Target, dihydrofolate reductase from Xiamenvirus: MRLILGVSADGFLAREKNDRMDWLGPTDKAVFRILTGVGGVCGVGARSAACMPPNLHGRDMVILSRNGRRLEDFAYSHPDGWLLGGPTLAMAALEQDLLSEVHICRSSRKAFPEPMVAGAIGDCVTRYLKANQRCPGVRTWWHLGLETPIGDLKVERWKKWKSYEQQGSRE

Starting minibinder, 83 residues: MSREERKREIVQRIISFIRLISHLSQEGPLNRDDLLEGLSEFVEAITDEDVDVEVHDDEERDRVIVEVEDRVFIIRSNGVEEL

This is the structural model for those sequences.
């Protein structure tokens, strides 16, 4: 399962409960469209789904919840699928080791017009990836495989390595 | 920002986006409809009247053609080529 998310210029994740997503630029949306077209199935939390089109560019959208389709069952059923968030599901997927790739679109736009918004979620995903790049005694780690600047937007592609899977066989 | 400087930035953004597509296509086949629509949406959003850019659907040859000033890019699900 692969994660895709946007990070605002002010350091917030795209999938905030009160975020109307009006800070997403057309460049971010185009990158999102091309990336998530591979695999064709997207998992999303119920709160994030309420802010999204029901037919996400012809992709199958699966609503994830504790009482419905579970995150781990989605990851197992769709190894090439995409997790769109929200932030709680993104962190759960990282902590449960359910992700093979993380794609981060670093936007040039601010998520919030004001400096502080209650309930805002900082970029905990990037913090997790950086903290897990080369940890002694860890069987899995993250590395920044590719970084592509597109004007003020930056697309980062993070890949996971597992020591027991004979690293590098998937280059 | 000068008119020429803005034009160069727009052209460079288009080239960088095509470069991203090229890298992604090497990891596995991309969806053709997403390539066409994503490129068209991207170009429409960032271009202006000073930049000569067009996105063409060459359905007969199963490719997308992007013309940026005097440069031509052929974009397929599995690769990108500059003529």

The site combined a helical stretch of the target (P26 to G37) with neighboring strands and loops. Target V31, I34, L35 and I150 formed a nonpolar patch, bordered by the basic R33, R59, R157 and K159. The starting binder laid its first helix across the patch, while acidic residues of its second helix faced R33. All structures and binding outcomes described here came from computation, not experiment. Each variant was compared with the reference, the best design up to that point.

## Variant 1

The change L24→Y, in the binder's first helix, raised predicted affinity. The leucine had rested against target L35 and R157. Tyrosine kept these contacts and also reached H103, packing against it and forming a hydrogen bond. A ring with a polar tip probably suited this partly polar pocket, and the variant became the reference.

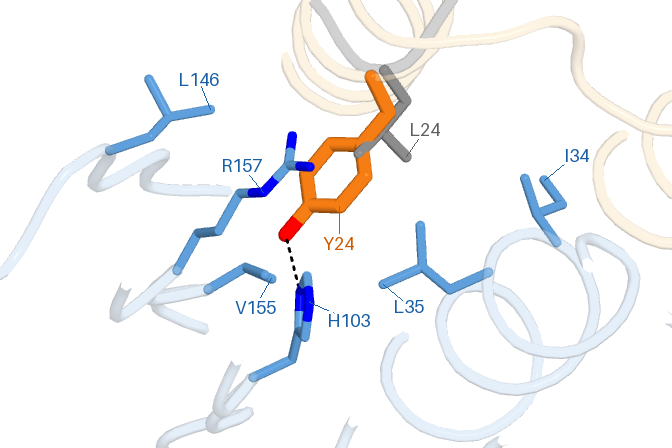
Binder L24→Y near target L35, H103 and R157, with the old side chain in gray, the new one in orange and target residues in blue. These views use one predicted model apiece and draw its polar contacts as dashes; the description keeps to bonds found in a majority of the models.

## Variant 2

With L20→M, a turn earlier in that helix, predicted affinity was essentially unchanged. Methionine met the same target residues as leucine (V31, T148, I150 and V155), and binder Y24 added a contact with V155. Either nonpolar side chain apparently filled the space adequately. L20 was retained.

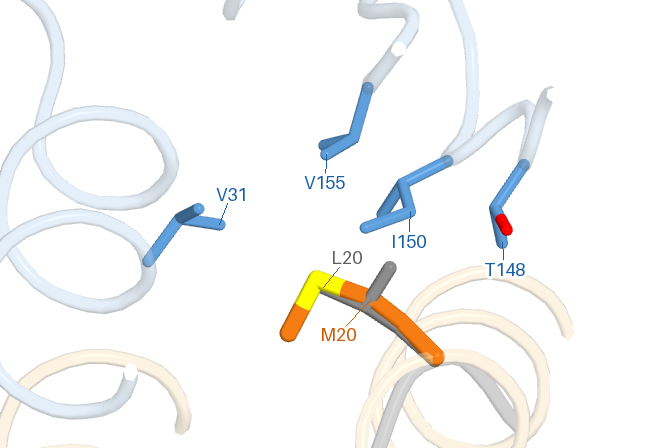
Binder L20→M among target V31, T148, I150 and V155.

## Variant 3

Together, N31→D in the binder's interhelical loop and A45→I in its second helix were strongly disfavored by the calculation. Asparagine had grazed target G37, whereas aspartate found no stable partner. Isoleucine sat against target P26, as alanine had, and binder E37 stopped packing on R33. These modest differences did not explain so large a loss or identify its source. Both changes were discarded.

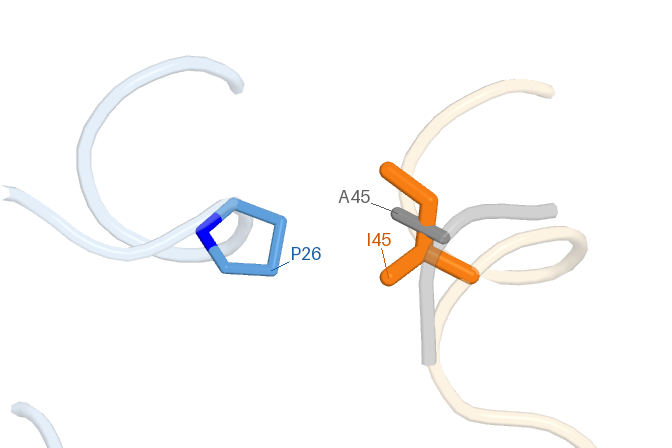
Binder A45→I beside target P26.

## Variant 4

Predicted affinity fell when P29→V in the loop was combined with E37→D in the second helix. Valine, like proline, only brushed target V38, although it also approached G39. The shorter aspartate gave up the glutamate's packing and salt bridge with target R33. Either that loss or the removal of proline's backbone constraint could have mattered. Neither change was kept.

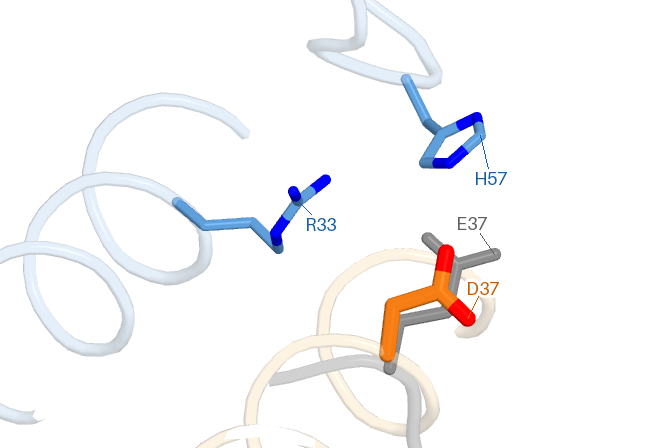
Binder E37→D near target R33 and H57.

## Variant 5

Made alone, E37→D was computed to be roughly neutral. Aspartate still lay against target R33 but formed no salt bridge. That bridge therefore seemed dispensable, and the previous loss more likely came from P29→V or from the combination. The reference kept E37.

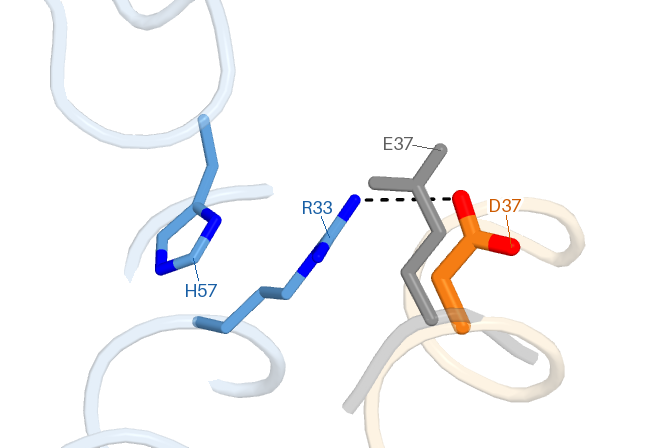
Binder E37→D with target R33 and H57.

## Variant 6

The calculation disfavored Y24→D. Aspartate stayed against target L35 and formed a salt bridge with R157, but no longer reached H103. Binder S16 and L20 also lost packing along the first helix. The new charge pair, even with gains in the second helix, apparently could not replace the ring and its hydrogen bond, so Y24 remained.

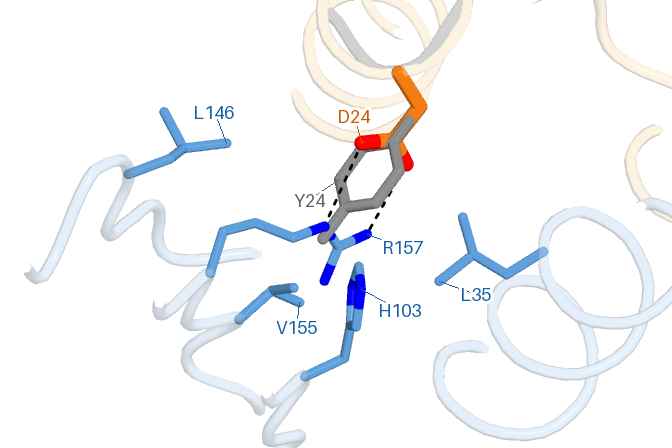
Binder Y24→D near target L35, H103 and R157.

## Variant 7

Predicted affinity rose with S16→G in the first helix. Serine had packed against target I150, while glycine only skimmed T148, P149 and I150. Binder D34 gained a salt bridge with target R33 and binder I46 met P26, but R13, I21 and L35 of the binder lost packing. Removing the side chain may have let the helix settle differently, though the contacts gave no clear explanation. This variant became the reference.

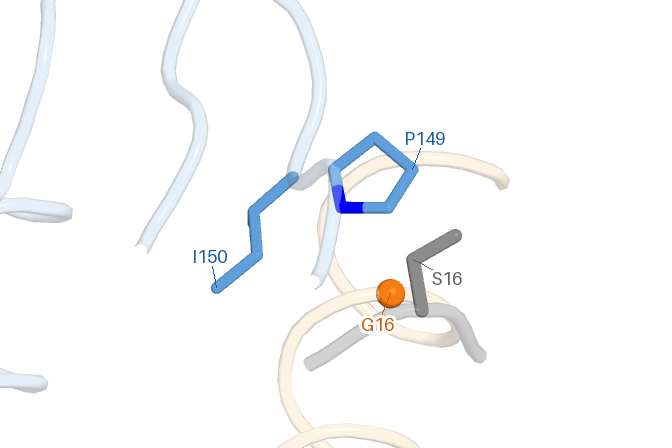
Binder S16→G next to target P149 and I150.

## Variant 8

Shortening an acidic side chain in the first helix, E27→D, was computed to be unfavorable. Glutamate had formed salt bridges with target R157 and K159, but aspartate reached only R157. Its length was probably the limitation, and a new bridge from binder R13 to target D152 did not compensate. E27 stayed.

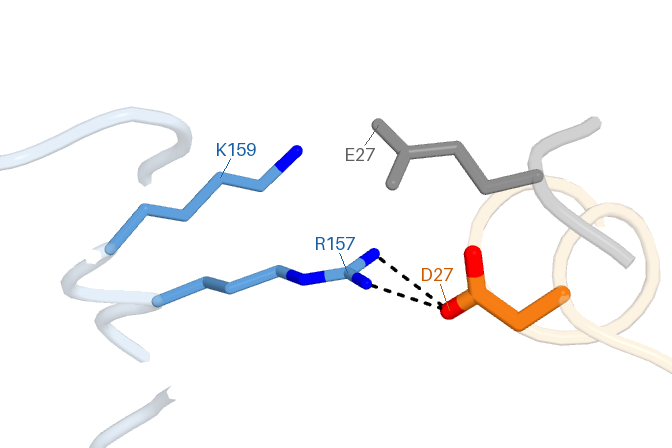
Binder E27→D facing target R157 and K159.

## Variant 9

The loop change N31→G lowered predicted affinity and was dropped. The light contact with target G37 disappeared, as did the salt bridge from binder D34 to R33. Both tested replacements of N31 thus appeared in disfavored variants, suggesting that asparagine helped shape the loop despite its marginal contact.

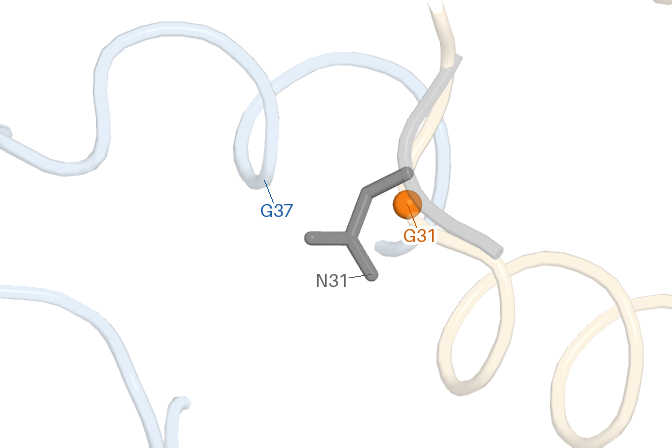
Binder N31→G near target G37.

## Variant 10

R13→G, in the first helix, was disfavored by the calculation. Arginine had lain against target I150, which glycine hardly reached. Contacts shifted elsewhere, with packing gained on target I34 and I150 but lost on P26 and A30, and the D34 bridge to R33 broke. Lost side-chain packing and a more flexible helix were both plausible causes. R13 was retained.

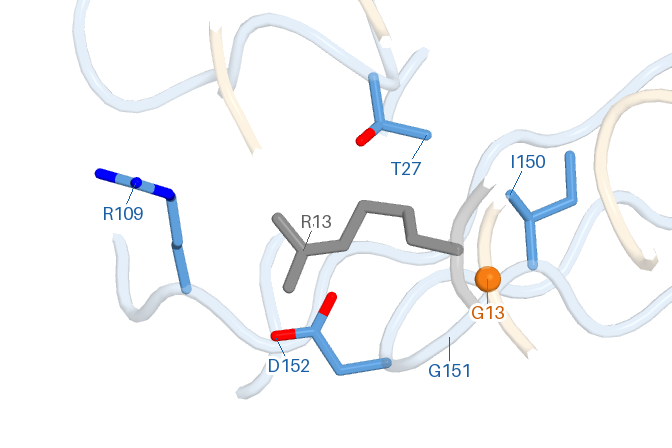
Binder R13→G near target T27, I150, G151 and D152.

## Variant 11

Predicted affinity fell sharply with Y24→F in the first helix and E41→Q in the second. Phenylalanine still packed on target L35 and H103, but lacked the hydrogen bond to H103 and lost contact with L146 and R157. Neutral glutamine gave up the salt bridge with R33, and binder E27 separated from K159. Polar interactions were lost on both helices, so neither change could be singled out, and neither was kept.

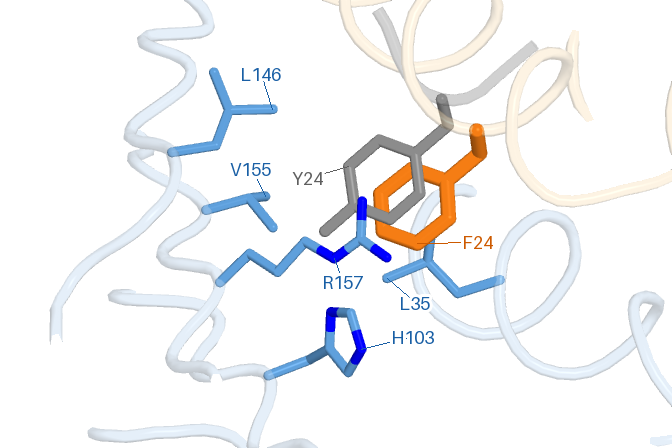
Binder Y24→F among target L35, H103, L146 and R157.

## Variant 12

The first-helix pair F17→H and I21→V was computed to be highly unfavorable. Phenylalanine had covered target A30, V31, I34 and I150, whereas the smaller, more polar histidine kept only A30. Binder position 21 was peripheral to I34 with either residue. The contacts pointed toward F17→H, although it was not tested alone. The reference was unchanged.

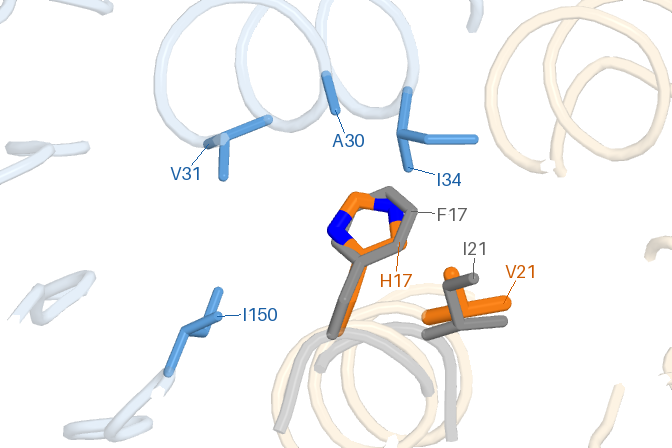
Binder F17→H and I21→V opposite target A30, V31, I34 and I150.

## Variant 13

The calculation favored G28→E in the loop together with F42→L in the second helix. Glycine had made no lasting contact, but glutamate formed a salt bridge with target R2 and packed against V38. Leucine kept the phenylalanine's contact with T27 while releasing A30. Binder R13 gained a hydrogen bond to T27 and a salt bridge with D152, and D34 lost its bridge to R33. The added charge pairs may have helped, but the contribution of each change was unresolved. Both entered the reference.

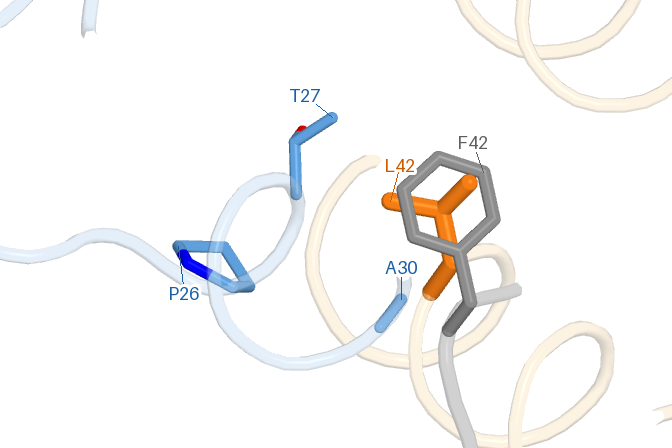
Binder F42→L near target P26, T27 and A30.

## Variant 14

P29→L left predicted affinity about the same and was not adopted. Leucine, like proline, made only glancing contact with target V38, while binder E28 gained a salt bridge with R157. Proline was therefore not essential in this version of the loop.

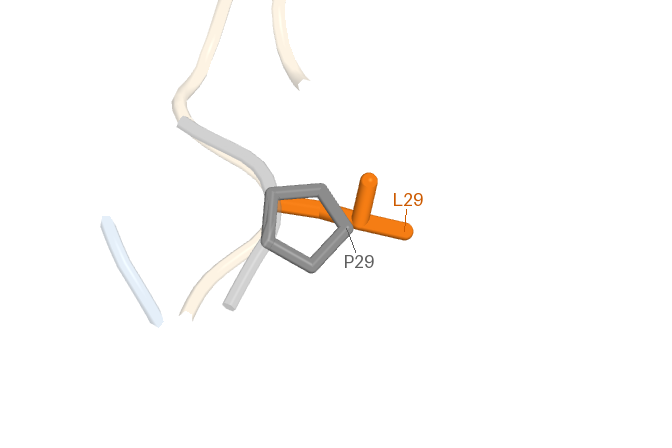
Binder P29→L, with no target residue close enough to be drawn.

## Variant 15

Combining E27→D with L35→A, in the binder's second helix, lowered predicted affinity. Aspartate again held target R157 but not K159, and alanine largely gave up the leucine's packing on I34. Because E27→D had already been unfavorable alone, any added cost of L35→A remained uncertain. Both were discarded.

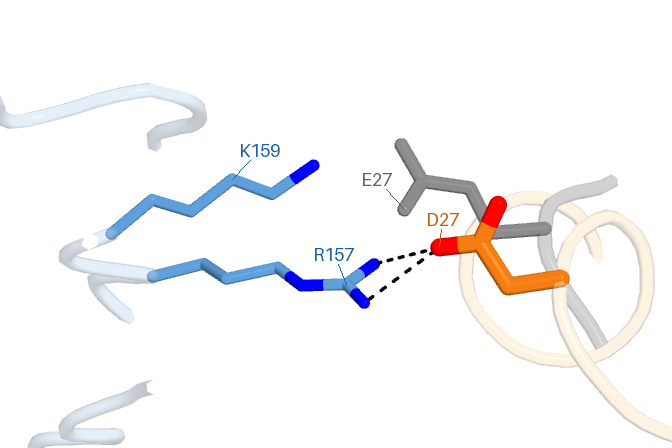
Binder E27→D beside target R157 and K159.

## Variant 16

Y24→D, made in the updated reference, was again computed to be unfavorable. Aspartate bridged to target R157 but left H103, and binder H23 lost its hydrogen bond to T148. The repeat supported a preference for tyrosine's reach over an added charge, and Y24 was kept.

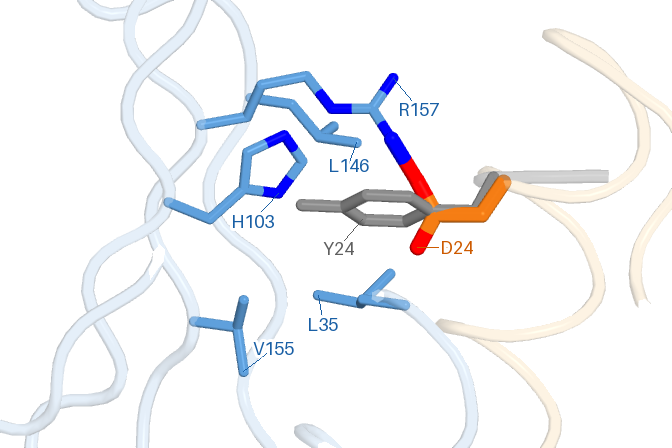
Binder Y24→D with target L35, H103 and R157.

## The resulting design

Variant 13 was the best overall, carrying S16→G, L24→Y, G28→E and F42→L. Its predicted affinity was far above that of the starting design, and its interface was modelled with confidence.

Final sequence: MSREERKREIVQRIIGFIRLISHYSQEEPLNRDDLLEGLSELVEAITDEDVDVEVHDDEERDRVIVEVEDRVFIIRSNGVEEL

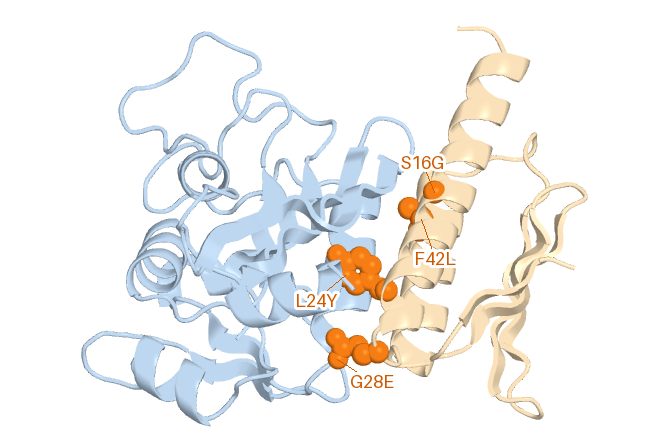
The final complex, with the target in pale blue, the binder in pale orange and side chains that differ from the start as orange spheres.

The predictions favored a nonpolar center, with binder F17 and either leucine or methionine at position 20 covering target V31 and I150. Beside it they favored tyrosine at 24, hydrogen-bonded to target H103, and glutamate at 27, long enough for R157 and K159. Glycine was preferred to serine at 16, and R13 and N31 were preferred to glycine. E28, facing target R2, and L42 were supported as a pair. Acidic binder residues lined target R33 and R59, although the bridge from E37 appeared optional.

The changes to avoid, by these calculations, were aspartate at 24 or 27 and glycine at 13 or 31. The largest predicted losses came from paired changes: N31→D with A45→I, Y24→F with E41→Q, and F17→H with I21→V.